Client: My target is the signal recognition particle 19 kDa protein from Thermococci. The site spans a helix and neighbouring strands, and my binder is a nanobody.

Target sequence: MGRFVVWPSELDSRLSRKYGRIVPRSIAVESPRVEEIVRAAEELKFKVIRVEEDKLNPRLSGIDEELRTFGMIVLESPYGKSKSLKLIAQKIREFRRRSA

Starting binder: QVQLVESGGGLVQPGRSLRLSCAASGYKVSRALNAWYRQAPGKQRELVASIGILGSVEYADSVKGRFTISRDNGKNTVYLQMNSLKPEDTAVYYCNVSDDEYWGQGTQVTVSS

Predicted starting complex, target first:
């Protein structure tokens, strides 16, 4: 089990890797919300330790305001951070398709 | 500064009920995993119940059907309703927030004839 910080920007298809996107753009999601990430993590049986809704990823300093996403989530997962984020992004895409 | 204050413990007869409260200050319980643990003399601290940020709950097998964890976000308080108490439930009960990060000082529950 590994514990790590997740920033919404890390799976955001609107952002370049320079601004901290970790998930490949083809898997990433547009403007992911903290609620979506928490829901996805819980459905994947990851442990959601806490959220900090007011925190901004330092890598977003200087980015256009419309791209500036707030939020920090602490997760625990049986996988590494990169794989966990890919699974989360895929699950959010599922949620959004079901809501469409 | 985060503070957790447990209350509601006491001495009760088998089959009775108690409701434990964990009032938090300096942190919002709605934004973290909340849990109740217990520790009997000479035993390891064990998870009793947990409630996630979105309200999902988990229980130890020994308390399923008898205990209910809940949270009142407006009062920033986590509860443990303990029904059908057994002598085996005798322990110090601890409130936990953010998985091991913040702990209360504990409240004693004693179930005895």
């Amino acid at each position: 089990m590994g514990r790590f910080v997740v920033w919404p920007s890390e799976l955001d298809s609107r952002l370049s890797r320079k601004y901290g996107r970790i998930v490949p753009r083809s898997i990433a999601v547009e403007s992911p919300r903290v609620e979506e990430i928490v829901r996805a993590a819980e459905e994947l049986k990851f442990k959601v330790i806490r959220v900090e809704e007011d925190k901004l990823n330092p890598r977003l300093s200087g980015i256009d305001e419309e791209l500036r996403t707030f939020g920090m989530i602490v997760l625990e997962s049986p996988y590494g951070k990169s794989k966990s984020l890919k699974l989360i992004a895929q699950k959010i895409r599922e949620f959004r398709r079901r809501s469409a | 500064q985060v503070q957790l204050v447990e209350s509601g413990g006491g001495l009760v007869q088998p089959g009775r009920s108690l409701r434990l409260s964990c009032a938090a200050s300096g942190y919002k319980v709605s934004r973290a995993l909340n849990a109740w643990y217990r520790q009997a003399p000479g035993k390891q601290r064990e998870l009793v119940a947990s409630i996630g940020i979105l309200g999902s709950v988990e229980y130890a097998d020994s308390v399923k059907g008898r205990f209910t964890i809940s949270r009142d976000n407006g009062k920033n308080t986590v509860y443990l309703q303990m029904n059908s108490l057994k002598p085996e439930d005798t322990a110090v009960y601890y409130c936990n927030v953010s998985d091991d990060e913040y702990w209360g000082q504990g409240t004693q529950v004693t179930v005895s004839s």

Consultant: Every structure and binding effect here comes from computer prediction, not from measurement. Numbering runs sequentially along each chain, not by an antibody scheme. Each trial mutates the template, meaning the best binder so far.

Client: Binder Tyr27 grazes target Arg50 and Glu52, while Leu54 in CDR2 rests on the target helix at Val38, Arg39 and Glu42. What would you expect from p.Tyr27Met with p.Leu54Phe?

Consultant: Expect roughly unchanged binding, so the template stays. Met27 has no stable contact, and Phe54 lies against target Glu35 and Val38. One hydrophobic side chain may simply stand in for another.

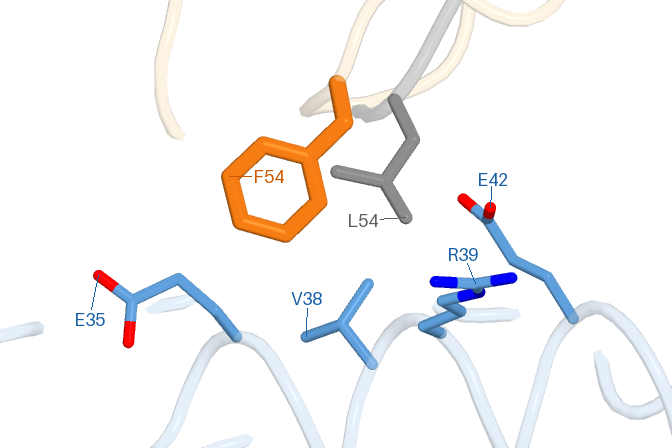
Binder p.Leu54Phe, old side chain gray and new orange, with target Glu35, Val38, Arg39 and Glu42 in blue. The close-ups each come from a single predicted structure, whose polar contacts are dashed; some don't hold up in repeat predictions, and the text doesn't count them.

Client: Consider p.Arg31Leu with p.Ala32Ile in CDR1. Arg31 shares a backbone hydrogen bond with target Val51, and Ala32 sits against target Arg50. Does this raise, lower or preserve binding?

Consultant: It lowers predicted binding sharply. The binder cannot be placed reliably, so contacts offer no explanation. Branched isoleucine may be too bulky beside target Arg50.

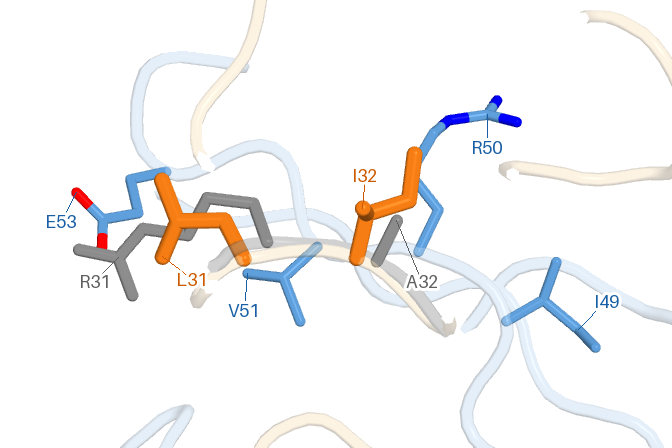
Binder p.Arg31Leu and p.Ala32Ile with target Ile49, Arg50, Val51 and Glu53.

Client: Binder Arg31 pairs with target Val51, and Gly52 in CDR2 skims target Glu42. Is my colleague right that p.Arg31Val with p.Gly52Ser binds more poorly?

Consultant: No, it is predicted to bind far more strongly, and it becomes the template. Val31 keeps the backbone bond. Ser52 and the Leu54 backbone both gain hydrogen bonds to target Glu42, although binder Ile53 leaves target Val51 and binder Asp99 loses its salt bridge to target Lys47. A small hydroxyl suits a carboxylate, which may explain the gain, but neither mutation is isolated.

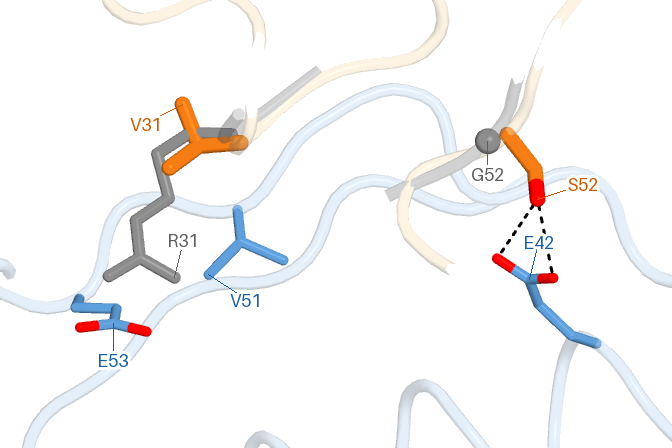
Binder p.Arg31Val and p.Gly52Ser with target Glu42, Val51 and Glu53.

Client: What would you expect from p.Tyr27Asp with p.Val31Lys? Tyr27 brushes target Arg50, and Val31 has the backbone bond to target Val51.

Consultant: Expect weaker binding, likely. Lys31 keeps that bond and adds a salt bridge to target Glu53, but Asp27 has no lasting contact and binder Leu33 comes off target Lys47. The new charge pair apparently cannot offset the other changes.

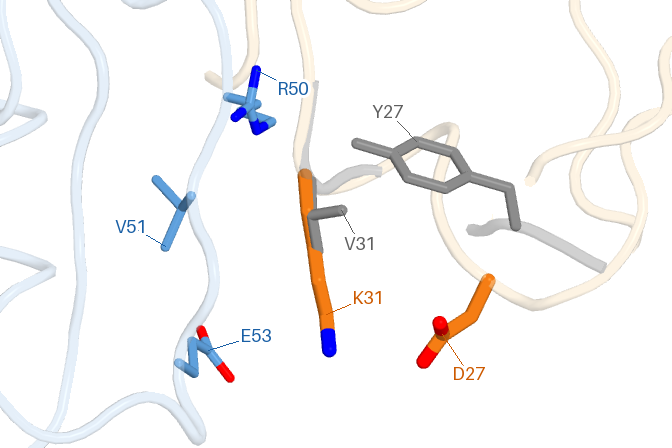
Binder p.Val31Lys and p.Tyr27Asp with target Arg50, Val51 and Glu53.

Client: Consider p.Ser98Ala with p.Asp100Gln in CDR3. Ser98 lightly touches target Ile49 and Arg50, while Asp100 has no regular partner. Is binding raised, lowered or preserved?

Consultant: Raised, in the prediction, and this becomes the template. Ala98 settles against target Arg50, Gln100 stays free of the target, and binder Asp99 regains its salt bridge to target Lys47. A methyl may suit arginine's hydrocarbon stem, or removing a neighbouring negative charge may help position Asp99.

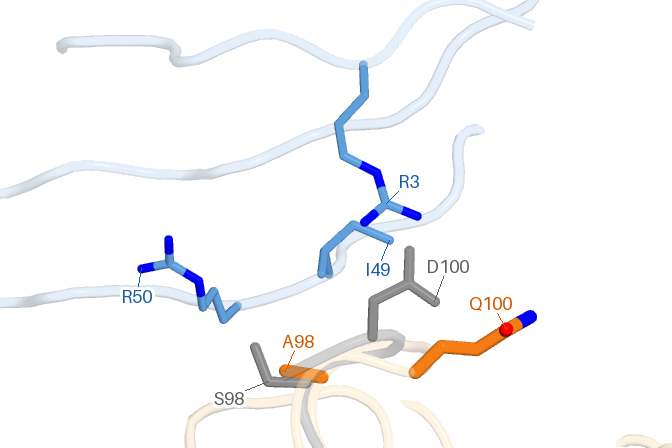
Binder p.Ser98Ala and p.Asp100Gln with target Arg3, Ile49 and Arg50.

Client: Binder Val31 pairs with target Val51, and Asn34 has no steady contact. Does p.Val31Arg with p.Asn34Thr weaken binding, as my colleague thinks?

Consultant: No, predicted binding is comparable, and the template stays. Arg31 keeps the backbone bond and forms a salt bridge with target Glu53, binder Tyr27 bonds to the backbone of target Val51, and Thr34 remains uninvolved. Reaching Glu53 again seems to bring little.

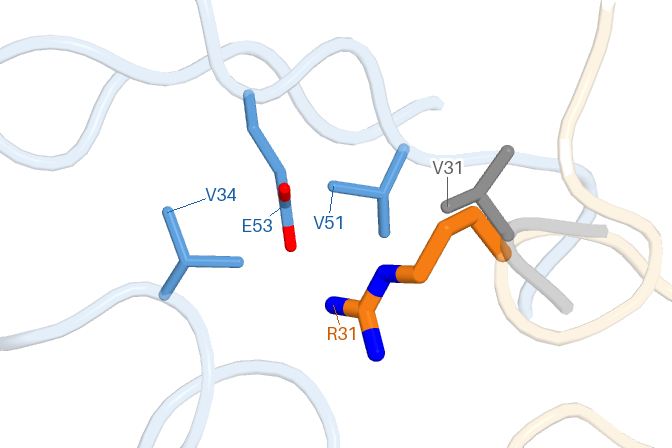
Binder p.Val31Arg with target Val34, Val51 and Glu53.

Client: Binder Tyr27 grazes target Arg50, while Glu101 lies against that arginine and forms a salt bridge with it. What would you expect from p.Tyr27Phe with p.Glu101His?

Consultant: Expect much weaker binding. Neither new residue holds a contact, and binder Ile53 loses target Val38. The missing charge pair is the likelier cause, since an earlier trial tolerates replacing Tyr27.

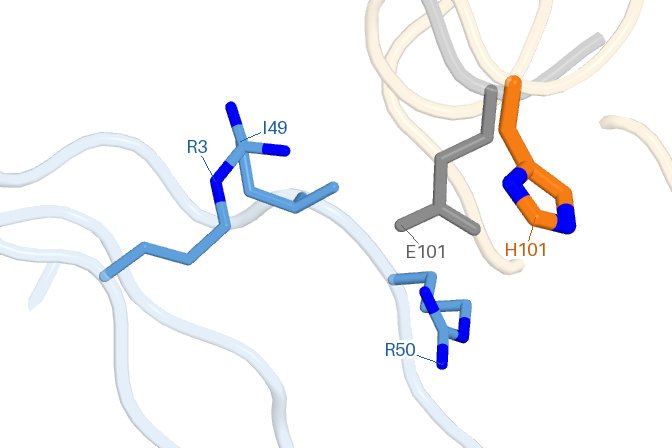
Binder p.Glu101His with target Arg3, Ile49 and Arg50.

Client: Consider p.Ala32Phe with p.Ile53Phe. Ala32 meets target Arg50, and Ile53 nestles against target Val38 and Val48. Which way does binding go?

Consultant: Predicted binding falls steeply. Phe32 still meets Arg50, and Phe53 touches target Val38, Val51 and Glu53. However, Arg50 loses its packing with binder Ala98 and its salt bridge with binder Glu101, and the Leu54 backbone bond to target Glu42 disappears. The rings probably crowd out their neighbours.

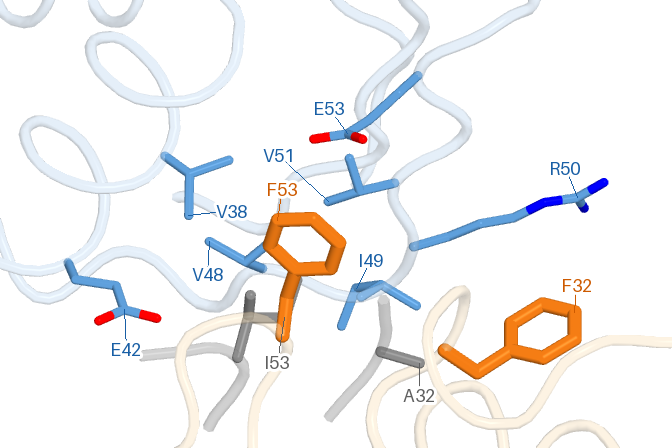
Binder p.Ile53Phe and p.Ala32Phe with target Val38, Val48, Arg50, Val51 and Glu53.

Client: Binder Val31 bonds to target Val51, and Ser52 to target Glu42. Is my colleague right that p.Val31Leu with p.Ser52Gly binds more poorly?

Consultant: Yes, according to the prediction. Leu31 keeps the backbone bond and adds packing against target Val51 and Glu53, and binder Lys28 pairs with Glu53 too. Yet Gly52 hardly reaches Glu42, which suggests that the serine hydroxyl matters more than those additions.

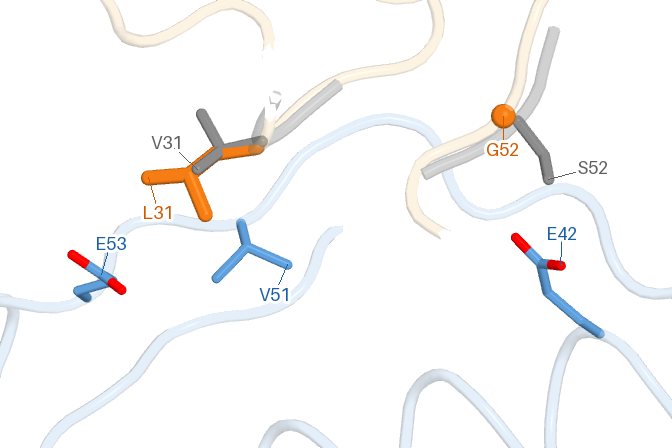
Binder p.Val31Leu and p.Ser52Gly with target Glu42, Val51 and Glu53.

Client: What would you expect from p.Ser52Pro with p.Asp99Ala? Ser52 bonds to target Glu42. Asp99 forms salt bridges with target Arg3 and Lys47 and leans on Lys47 and Ile49, near the target's like-charged Glu76.

Consultant: Expect far weaker binding. Pro52 only skims Glu42, and Ala99 is left with Ile49 and a backbone hydrogen bond to Arg3. Losing both hydroxyl and carboxylate probably outweighs gains elsewhere, such as binder Glu101 pairing with target Arg3.

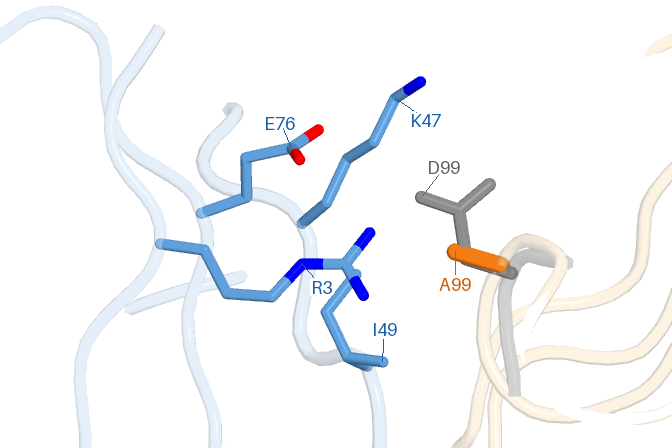
Binder p.Asp99Ala with target Arg3, Lys47, Ile49 and Glu76.

Client: Consider p.Leu33Met with p.Ser52Lys. Leu33 rests on target Lys47 and shares a backbone bond with target Ile49, while Ser52 bonds to target Glu42. Does binding rise, fall or hold?

Consultant: It is predicted to fall. Met33 keeps leucine's contacts and adds packing against Ile49. Lys52 touches Glu42 without a hydrogen bond or salt bridge, so opposite charge seems a poor substitute for a well-placed hydroxyl.

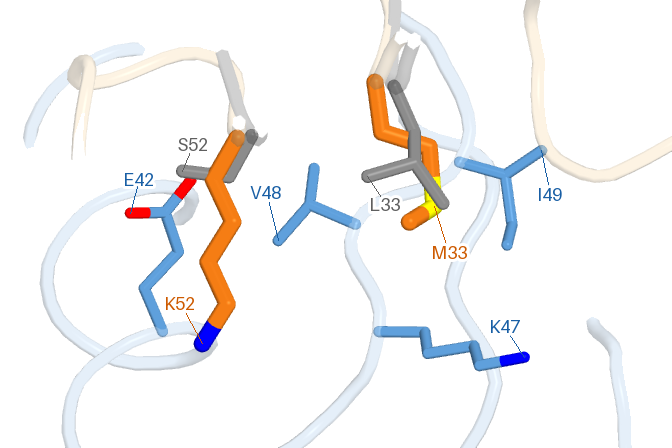
Binder p.Leu33Met and p.Ser52Lys with target Glu42, Lys47, Val48 and Ile49.

Client: Binder Ala32 sits against target Arg50, and Ser56 brushes target Glu42. My colleague thinks p.Ala32Leu with p.Ser56Asn binds more poorly. Is that true?

Consultant: Yes, modelled binding is weaker, although Asn56 gains a hydrogen bond to Glu42. Leu32 still touches Arg50, but binder Ala98 no longer does, as in the Phe32 variant. A larger residue seems to compete for that space.

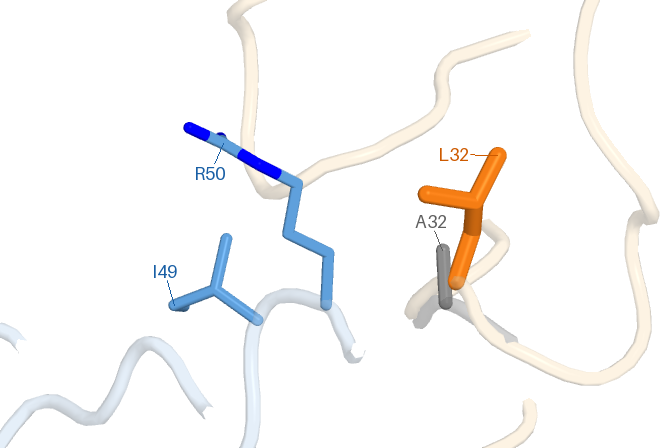
Binder p.Ala32Leu with target Ile49 and Arg50.

Client: What would you expect from p.Ala32Leu with p.Gln100Gly? Ala32 touches target Arg50, and Gln100 has no stable contact.

Consultant: Expect weaker binding, probably. Gly100 also lacks a partner, and Leu32 again meets Arg50 while binder Ala98 loses it. The same result with different companion mutations points toward leucine, without proving it responsible.

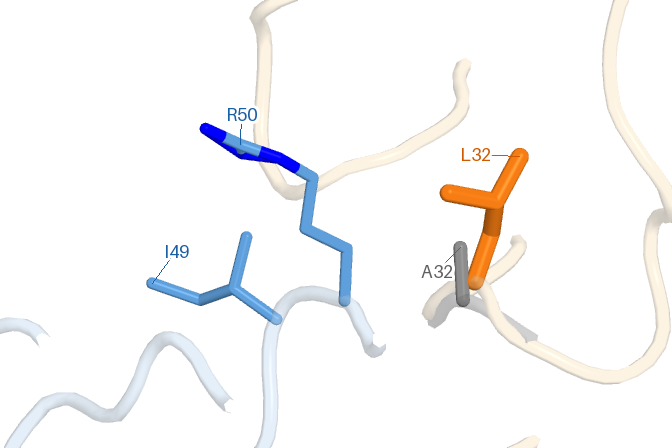
Binder p.Ala32Leu beside target Ile49 and Arg50.

Client: Consider p.Leu33Gln with p.Asp99Glu. Both original residues contact target Lys47 and Ile49, and Asp99 also pairs with target Arg3. Does this raise, lower or preserve binding?

Consultant: It greatly lowers computed binding. Gln33 keeps the backbone bond but comes off Lys47, and Glu99 pairs with Lys47 but not Arg3. Charge is conserved, so the acid's length, the hydrophobic character at binder position 33, or both may matter.

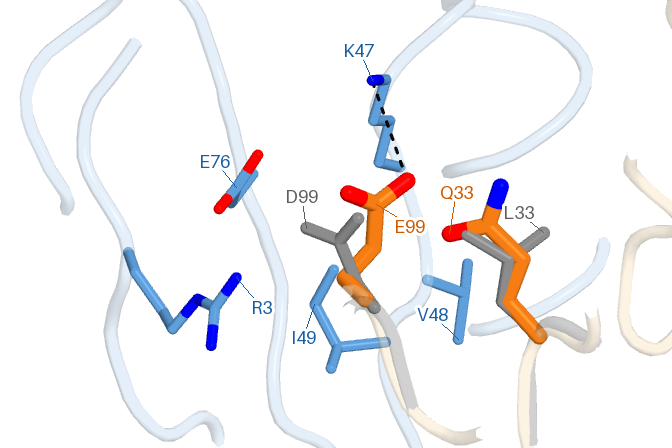
Binder p.Asp99Glu and p.Leu33Gln with target Arg3, Lys47, Ile49 and Glu76.

Client: Is p.Leu33Arg with p.Asp99Tyr a poorer binder, as my colleague thinks? It replaces the same leucine on target Lys47 and the aspartate bridging target Arg3 and Lys47.

Consultant: Yes, it is predicted to be far poorer. No trustworthy arrangement of the complex emerges, so there are no contacts to read. Adding positive charge and removing an acid beside basic target residues is plausibly unfavourable.

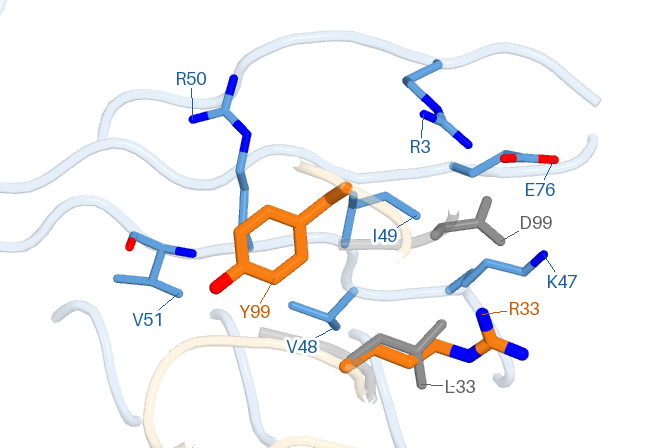
Binder p.Asp99Tyr and p.Leu33Arg, laid onto the template's pose, with target Arg3, Lys47, Ile49 and Glu76.

Client: What would you expect from p.Leu33Phe with p.Asp99Tyr, starting from those same contacts with target Arg3, Lys47 and Ile49?

Consultant: Expect much weaker binding. Phe33 retains only the backbone bond, and Tyr99 lies against Lys47 and Ile49 without salt bridges. Aromatic packing apparently cannot replace charge pairing here, though the lost leucine contact may contribute.

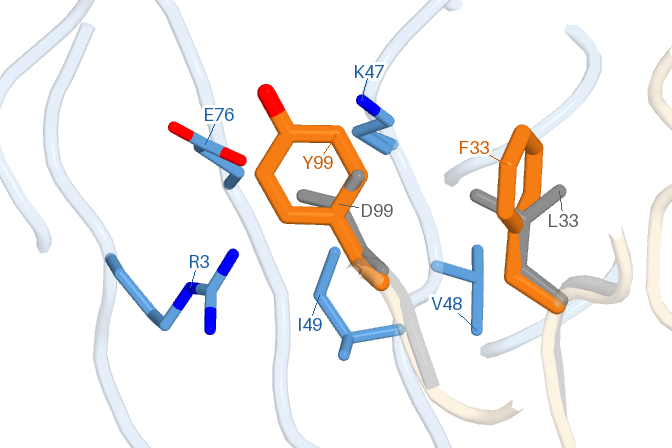
Binder p.Asp99Tyr and p.Leu33Phe with target Arg3, Lys47, Ile49 and Glu76.

Client: Consider p.Ile53Thr with p.Leu54Ser. Ile53 covers target Val38 and Val48. Leu54 covers target Val38, Arg39 and Glu42, and its backbone bonds to Glu42. What happens to binding?

Consultant: It drops sharply in the prediction, and the binder's placement becomes uncertain. Smaller polar side chains probably fail to cover the hydrophobic patch around target Val38, though there are no contacts to confirm this.

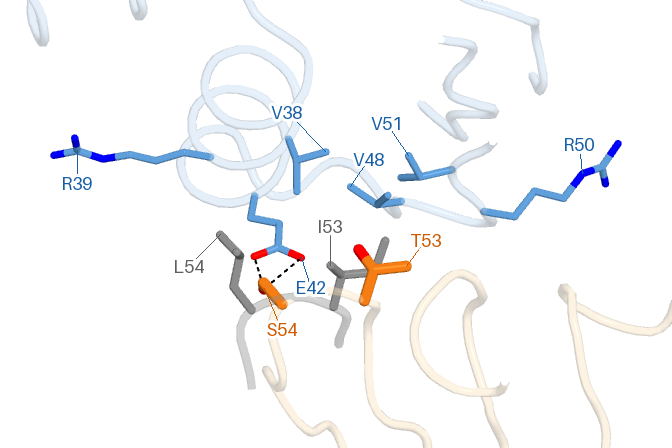
Binder p.Ile53Thr and p.Leu54Ser with target Val38, Arg39, Glu42 and Val48.

Client: Which design comes out best overall?

Consultant: The template carrying p.Arg31Val, p.Gly52Ser, p.Ser98Ala and p.Asp100Gln. Its interface is confidently modelled, and its predicted binding is far better than the starting binder's.

Final binder: QVQLVESGGGLVQPGRSLRLSCAASGYKVSVALNAWYRQAPGKQRELVASISILGSVEYADSVKGRFTISRDNGKNTVYLQMNSLKPEDTAVYYCNVADQEYWGQGTQVTVSS

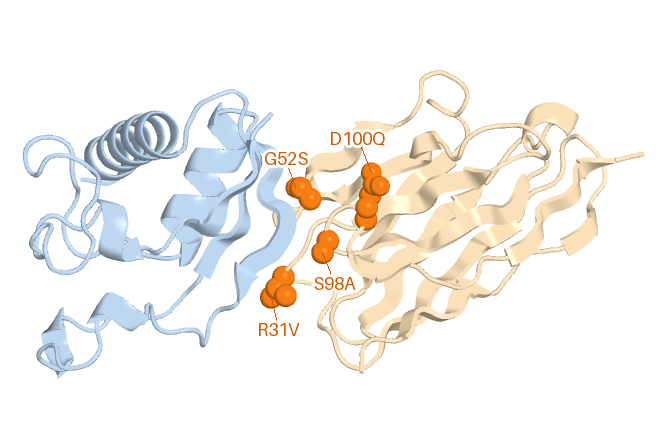
The whole final complex, target pale blue and binder pale orange, with side chains that differ from the start as orange spheres.

Client: What does this target want from a binder?

Consultant: In CDR1, the predictions favour backbone bonds from positions 31 and 33 to target Val51 and Ile49, with a small alanine at 32 and leucine at 33 against target Lys47. In CDR2, they favour serine at 52 bonding to target Glu42, and hydrophobic Ile53 and Leu54 around target Val38. In CDR3, they favour Ala98 against target Arg50, Asp99 pairing with target Arg3 and Lys47, and Glu101 pairing with Arg50.

Because the mutations come in pairs, single-position preferences remain inferences. Still, the predictions argue against bulk at binder position 32, replacing the serine at 52, small polar residues at 53 and 54, and giving up the acids at 99 and 101, even when new contacts appear elsewhere.